Substitutions in a minibinder against a bacterial dehydratase

A histidine set in a loop, just after a proline, was the landmark of this site on 3-hydroxyacyl-ACP dehydratase from Betaproteobacteria. Helices, a strand and further loops made up the surrounding surface, and the binder was a 63-residue miniprotein. All structures and binding outcomes here were computer predictions, not measurements.

Target sequence: MNIDRNWIAAHIPHQGSMCLLDHVASWDQERLLAIADSHLRLDNPLRAHGRLGAANGIEYAAQAMATHSALLATTQEGMQDMARPSAGFLASVRNTVFHVARLDDIAEALQIEVTCTHSEPNCILYQFAIHGRDSKKLLLNGRATIIIDASLVTNKGANPS

Starting binder: MRVFKRKLPDGLTAVSIFEEKEEGLLLLAQEVYDKNGNLIRRVPIDAKTPIKPEDVNYIPIQF

Here is the predicted structure of the unmutated complex.
Amino acid sequence: MNIDRNWIAAHIPHQGSMCLLDHVASWDQERLLAIADSHLRLDNPLRAHGRLGAANGIEYAAQAMATHSALLATTQEGMQDMARPSAGFLASVRNTVFHVARLDDIAEALQIEVTCTHSEPNCILYQFAIHGRDSKKLLLNGRATIIIDASLVTNKGANPS
Amino acid sequence: MRVFKRKLPDGLTAVSIFEEKEEGLLLLAQEVYDKNGNLIRRVPIDAKTPIKPEDVNYIPIQF
């Protein structure tokens, strides 16, 4: 299955220029590797004062996690099932380390890797790391918690961890 | 504590909340507000590395 920008835009809530990922390079039940080059675009909506600060990489990771969650939900309901998952949201990010100050001067595509470290009903834990695709330079990494089924409206608050 | 705001597409506002440290600013959380000022999302971040004030630009997190 070819998971390109059109697929991603159809399965996560981000539209137009806010869809930051270009495609999924590989994925399985535990991890997803996404590629992006939108950090180089001058019309990236996250830019301010001509810069794309490294903390915006958290948004890249969030979109990769949302894409992975959508792929898992689609696969679990059947290979040909077009059922969309319930809305999900990023409940928390932890242990984030920034290794660079900004992303807009990384003259290569970004490689966004997200790895599911724990999965329960309505709650998925991920590790994430973003590298320059060609240099393998680590740009930022951290951990995140995704809550599935936003219709619950925070049964125990927005942050289960 | 330092707070930075940025207007996003569709009238949303991102608010980034930092703790001031000697070494720089630690990102504590990101919030998103709708055009009417209602909070629609808050994400704790608890960053481990500070950023210098000159490298802070708006840090919207959309989901």

Every substitution was made in the binder and compared with the template, meaning the best design up to that point.

1. The first trial was Q62H, next to the binder's C-terminus, where the backbone of Gln62 had hydrogen bonded to target His14 and Glu59. The substitution was predicted to be neutral for binding, and the template stayed. His62 made no lasting contact, and binder Phe63 lost touch with target Ala62, so this pose apparently depended little on those interactions.

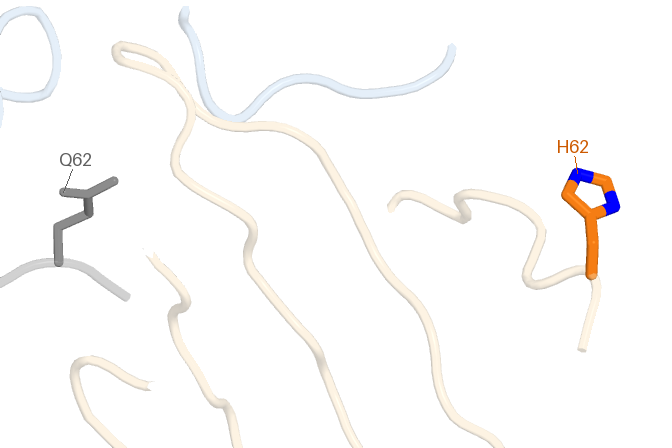
Q62H, with the old binder overlaid on the new pose, the old side chain gray and the new one orange; target residues, blue in these close-ups, are too distant to appear here. Here and below, any dashes link polar atoms that lie close in one sampled model; the description keeps to bonds found in a majority of the models.

2. T49R+Y58R changed two loop residues. Thr49 had rested against target Val97 and hydrogen bonded to the backbone of Phe98, while Tyr58 had leaned on target Ala48. Relative to the template, the pair was likely detrimental to binding, and it was dropped. The variant could not be placed reliably on the target. A long, charged arginine may have been a poor stand-in for a short hydroxyl side chain at 49, though either substitution could have been responsible.

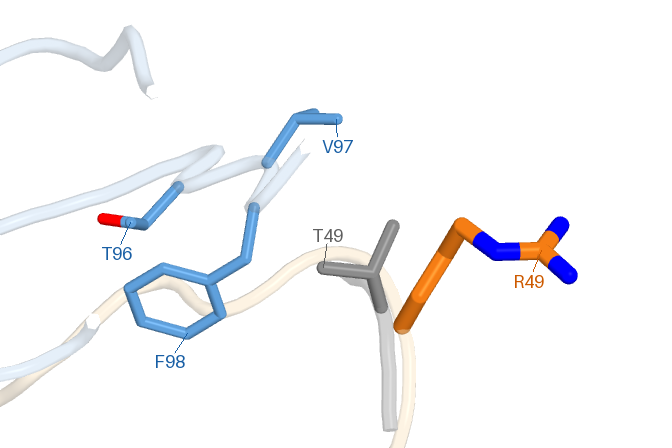
T49R, with the variant overlaid on the earlier pose beside target Thr96, Val97 and Phe98.

3. T49W+I59V replaced the same threonine along with Ile59, which had lain against target Ala55 in a helix. This was predicted to leave a poorer binder and was not kept. Again the pose was uncertain. Tryptophan could have crowded the target backbone, or the shorter valine could have lost a nonpolar contact.

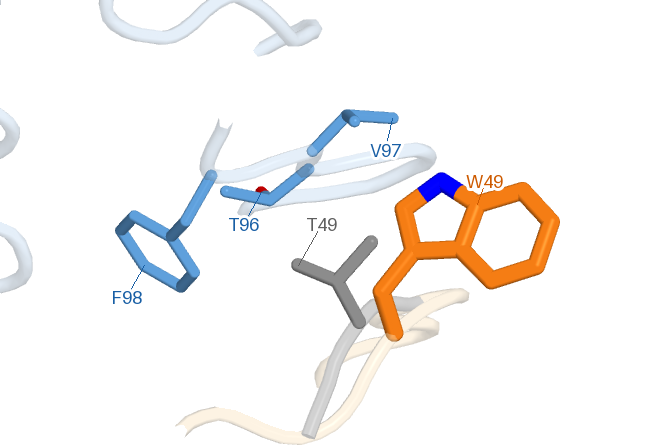
T49W near target Thr96, Val97 and Phe98.

4. Y58P removed the aromatic ring that had touched target Ala48. It was expected to improve binding and became part of the template. Pro58 only grazed target Asn56, but binder Asp46 gained a backbone hydrogen bond with target Thr96. Since proline restricts backbone rotation, the benefit plausibly came from shaping the binder's long terminal loop more than from direct contact.

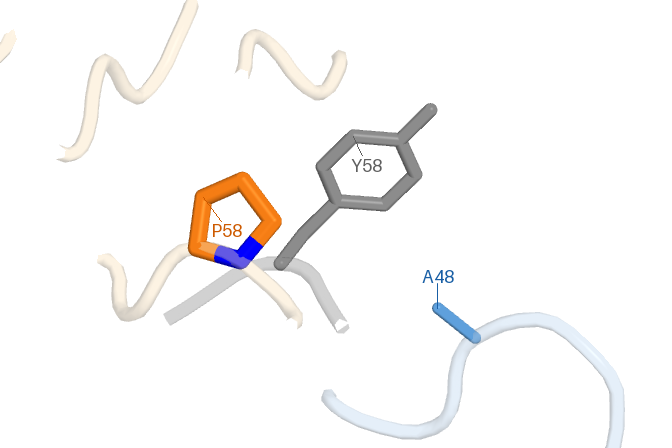
Y58P near target Ala48.

5. P53Y replaced a loop proline that had no consistent contact with the target. The modeled interface became weaker, so Pro53 stayed. Tyr53 found no partner either, which left the result unexplained by contacts. A loss of loop stiffness was one possibility.

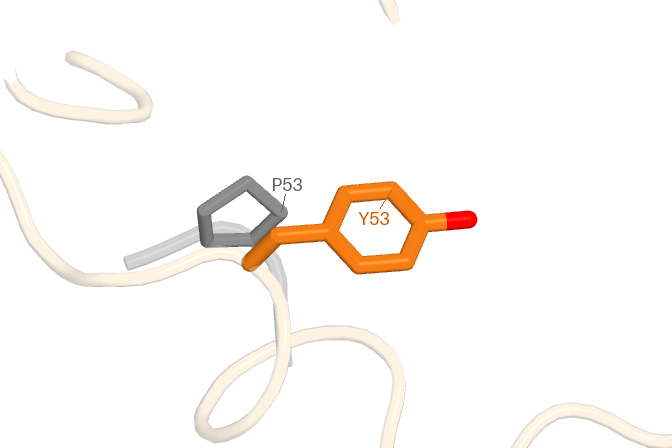
P53Y, with no target residue near enough to be drawn.

6. D55N removed the charge from a loop aspartate that sat against target Ala101. In the model it appeared to leave binding unaffected, and it was not adopted. Asn55 lightly brushed target Arg51, Gly53, Ala101 and Arg102. Asp55 had formed a salt bridge with Arg51 in the starting design, but its charge seemed dispensable in this template.

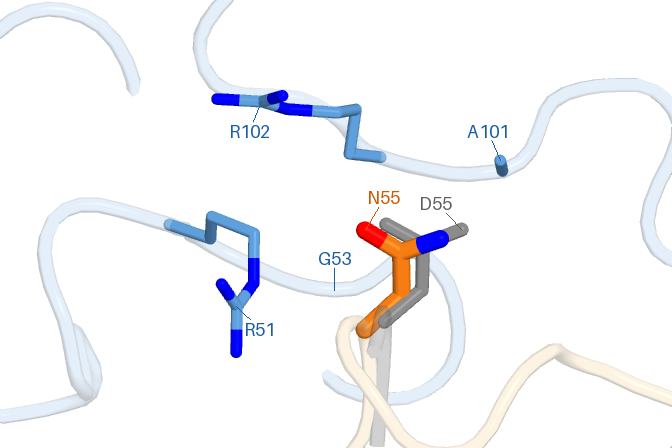
D55N among target Arg51, Gly53, Ala101 and Arg102.

7. Q62S+F63Y altered the binder's tip. Gln62 had just skimmed target Pro13, His14 and Glu59, whereas Phe63 had nestled among target Met65, Ala66, Phe89 and Ile146. The pair was computed to be neutral for binding, and the template was unchanged. Neither new residue held a stable contact. That the tip could let go at no evident cost suggested that the rest of the interface carried this pose.

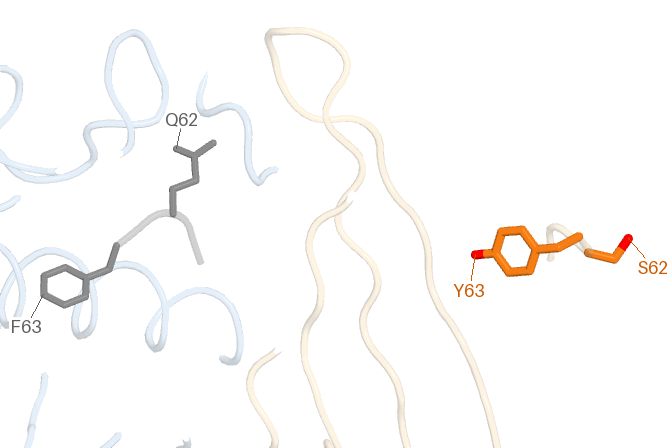
Q62S+F63Y, with the old binder overlaid on the new pose and no target residue close enough to show.

8. V43N changed the binder's fourth strand, where Val43 had pressed against Leu90 and Ser92 of the target strand. It was judged likely to harm binding and was discarded. No dependable pose emerged. Valine favors strand geometry and offers a nonpolar surface to leucine, and asparagine probably served less well in both roles.

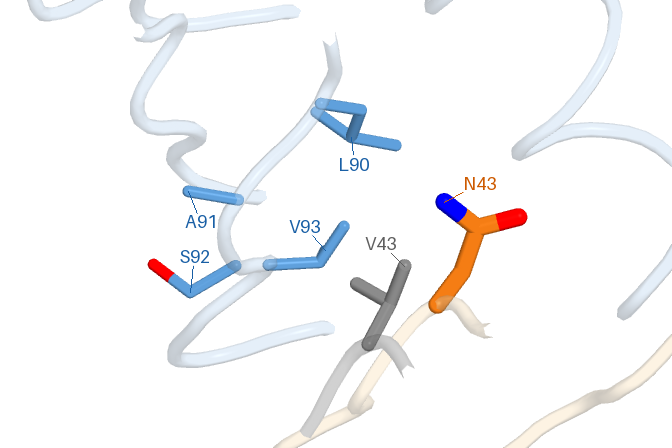
V43N beside target Leu90, Ala91, Ser92 and Val93.

9. P44D+F63Y revisited the terminal phenylalanine, still in its nonpolar patch, together with Pro44, which had touched target Ser92 and shared a backbone hydrogen bond with Val93. Binding was predicted to be essentially unchanged, and neither was kept. Asp44 paired its backbone with both target Ala91 and Val93, as might be expected once the amide hydrogen that proline lacks was available. Binder Asp46 gained a bond to the backbone of target Asn95. Tyr63 occupied the patch and hydrogen bonded to target Ser69. These extra bonds brought no clear net gain.

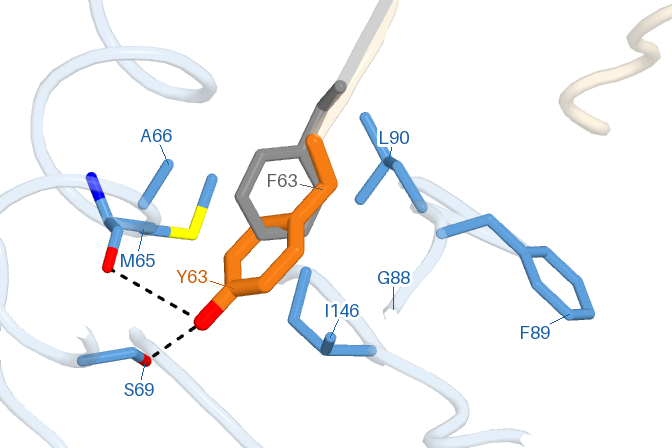
F63Y among target Met65, Ala66, Ser69, Phe89, Leu90 and Ile146.

10. P44S+E54Q replaced that strand proline and also Glu54, whose backbone had hydrogen bonded to target Arg51. The pair was expected to leave binding as it was, and the template stayed. Ser44 made the same bonds to target Ala91 and Val93 that aspartate had, while Gln54 kept only a glancing contact with Arg51. A gain and a loss may have canceled, or both may have been minor.

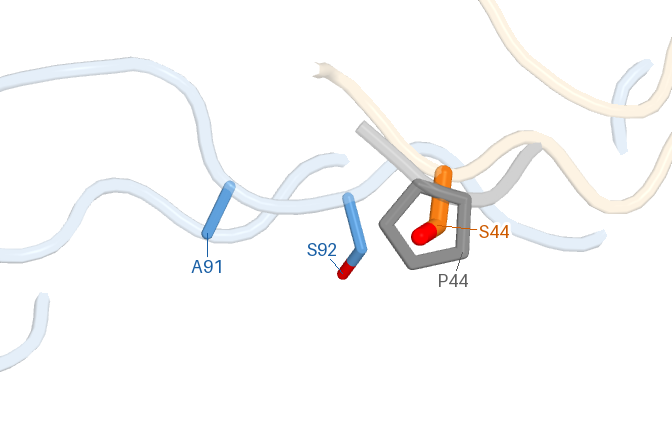
P44S beside target Ala91 and Ser92.

11. R6P+F63I changed both ends of the binder. Arg6, in the first strand, had hydrogen bonded to the backbone of target Pro45, Leu46 and Arg47, and Phe63 had filled the patch by target Phe89. The computed interface became weaker, and the pair was rejected. The model could not settle on a binding mode. Proline cannot donate arginine's hydrogen bonds and tends to disrupt strands, which made it a reasonable suspect, but the loss of the aromatic ring was not tested separately here.

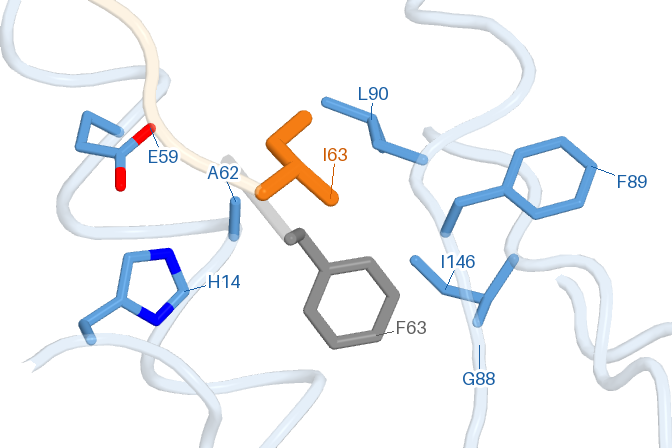
F63I near target His14, Glu59, Ala62, Phe89, Leu90 and Ile146.

12. A47Q+E54Y enlarged two loop residues. Ala47 had been in faint contact with target Thr96 and Phe98, and Glu54 had bonded to target Arg51 through its backbone. The modeled pair appeared to impair binding and was set aside. With no trustworthy pose to inspect, crowding at either position remained only a guess.

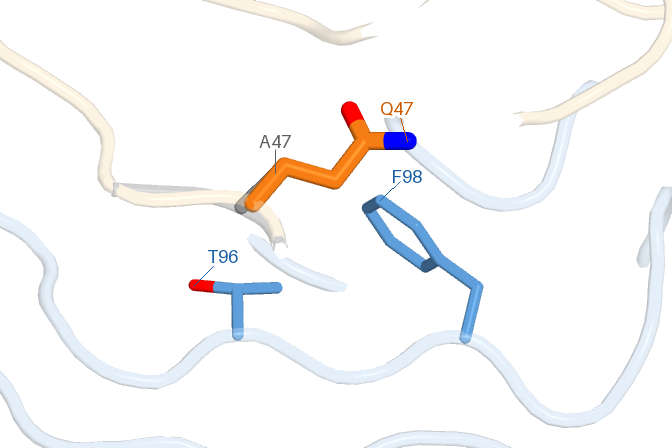
A47Q near target Thr96 and Phe98.

13. I51Q+Q62S replaced Ile51, which had lain against target Phe98, and Gln62, which had only brushed target Pro13, His14 and Glu59. The pair was predicted to be favorable for binding, and both entered the template. Gln51 retained the Phe98 contact, and Ser62 hydrogen bonded to target Glu59 through both backbone and side chain. Elsewhere, binder Asp55 left target Ala101 and binder Asn57 lost its bond to target Gly53. A short hydroxyl suits a carboxylate partner, but Ser62 had made no such bond in trial 7, so the credit belonged to the pair.

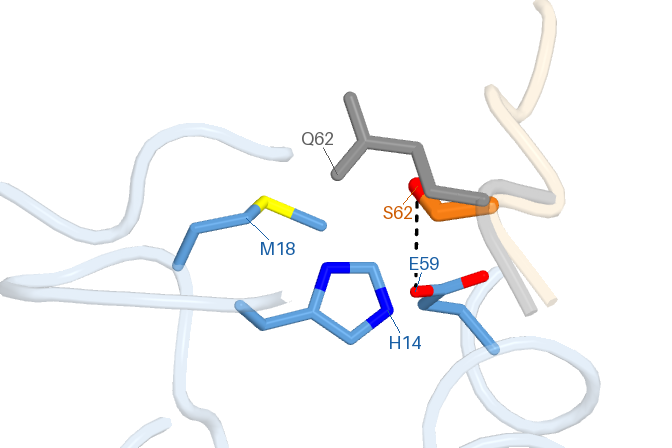
Q62S near target His14, Met18 and Glu59.

14. D46F changed the residue just beyond the binder's fourth strand, where Asp46 had rested on target Arg94 and paired its backbone with Asn95 and Thr96. Relative to the template, it was likely detrimental to binding, and Asp46 stayed. Phe46 held no persistent contact. Because even the backbone bonds vanished, the bulky ring probably displaced this segment from a polar surface better suited to a small acid.

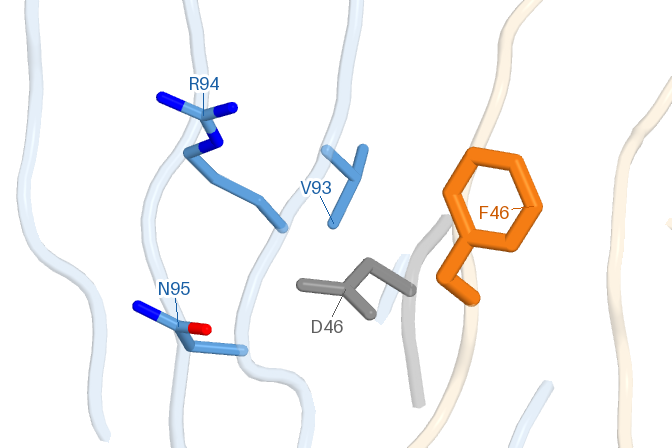
D46F beside target Val93, Arg94 and Asn95.

15. P44S+T49E replaced Pro44, still against target Ser92 and Val93, and Thr49, which had touched target Val97 and Phe98 and bonded to the latter's backbone. It was predicted to leave a much poorer binder and was dropped. No convincing pose was found. Ser44 had been tolerated in trial 10, albeit in another context, so suspicion fell on Glu49, whose carboxylate could not replace threonine as a hydrogen bond donor.

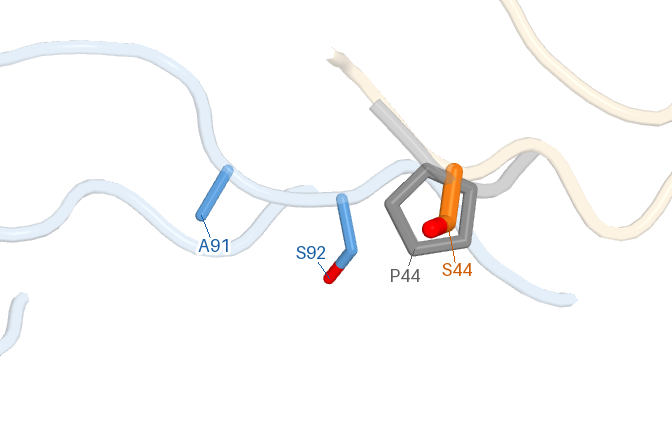
P44S next to target Ala91 and Ser92.

16. P44D+P60H removed two prolines: Pro44, facing target Ser92 and Val93, and Pro60, which had leaned on target Leu46. The pair was expected to improve binding greatly and became part of the template. Asp44 again paired with target Ala91 and Val93, while His60 lightly touched target Met18, Leu46 and Glu59. Binder Arg6 gained a bond to target Leu46, Pro53 gained one to target Arg51, and Asp55 returned to target Ala101. Binder Thr49 lost target Val97, and Ile61 lost target Glu59 and Leu90. The whole loop seemed to have reseated. Asp44 had brought no clear gain in trial 9, so His60, the combination or the newer template may have made the difference.

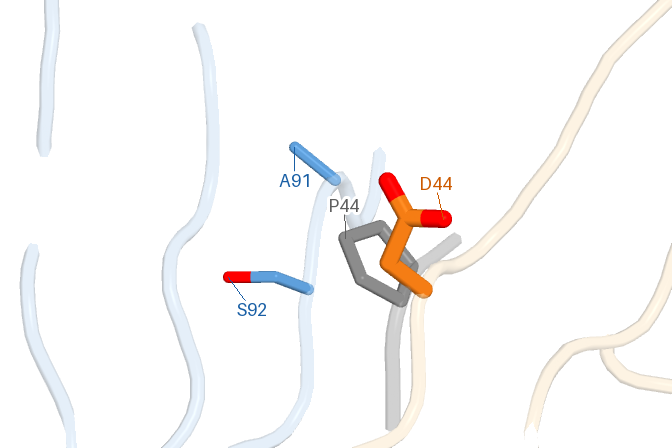
P44D beside target Ala91 and Ser92.

17. F63Y was tried alone. Phe63 by then lay among target Ile12, Pro13, His14, Ala62, Gln63 and Ala66, with a backbone bond to Leu90. The modeled interface became neither stronger nor weaker, and Phe63 was retained. Tyr63 kept the Leu90 bond and its contacts with target Ala62 and Ala66, but shifted toward Met65, Gly88, Phe89 and Ile146. The region apparently had room for either ring.

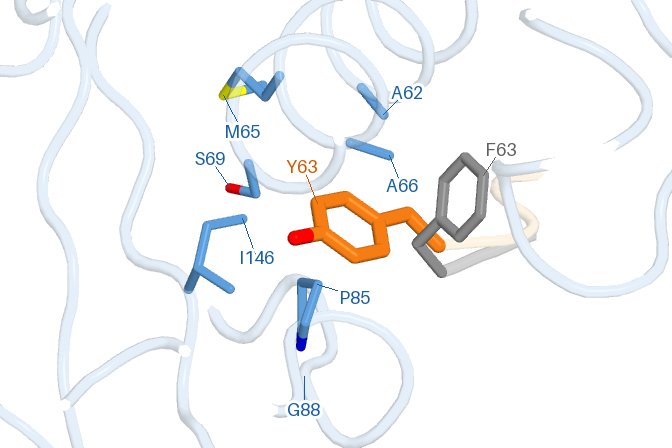
F63Y among target Ala62, Met65, Ala66, Ser69, Gly88 and Ile146.

The best design was the template from trial 16, carrying P44D+I51Q+Y58P+P60H+Q62S. It was predicted to bind far better than the starting binder, with a confidently modeled interface.

Final binder: MRVFKRKLPDGLTAVSIFEEKEEGLLLLAQEVYDKNGNLIRRVDIDAKTPQKPEDVNPIHISF

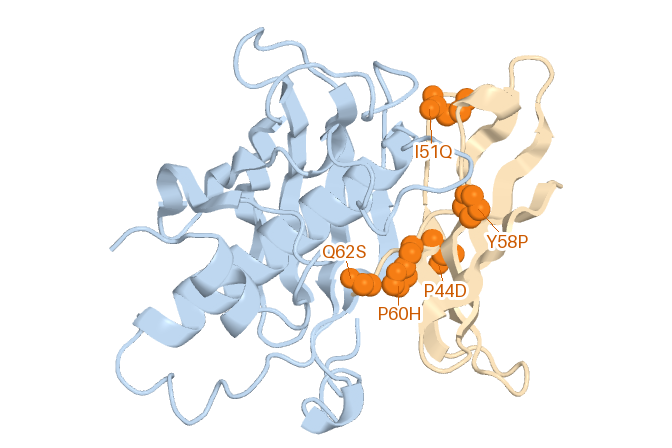
The final complex, with the target pale blue, the binder pale orange and the side chains that differ from the start as orange spheres.

Overall, the predictions favored a binder that ran its backbone along target Ala91 to Thr96, using positions 44, 46 and 48. That stretch did best with nonpolar valine at 43 and aspartate at 46, while Ile45 met target Ile58 and Val93. Aspartate or serine at 44 extended the pairing, though that did not guarantee a gain. Beyond it, the favored design kept a short hydroxyl at 49 for the backbone of target Phe98, arginine at 6 for the backbone of target Pro45 to Arg47, and prolines at 53 and 58, probably for loop shape. Gln51, His60 and Ser62 were supported only as members of pairs, with the serine bonding to target His14 and Glu59. Phenylalanine and tyrosine served about equally at 63, and charge seemed optional at 55. The predictions argued against asparagine at 43, phenylalanine at 46 and tyrosine at 53 and, on the weaker evidence of paired substitutions, against large or charged residues at 49 and proline at 6.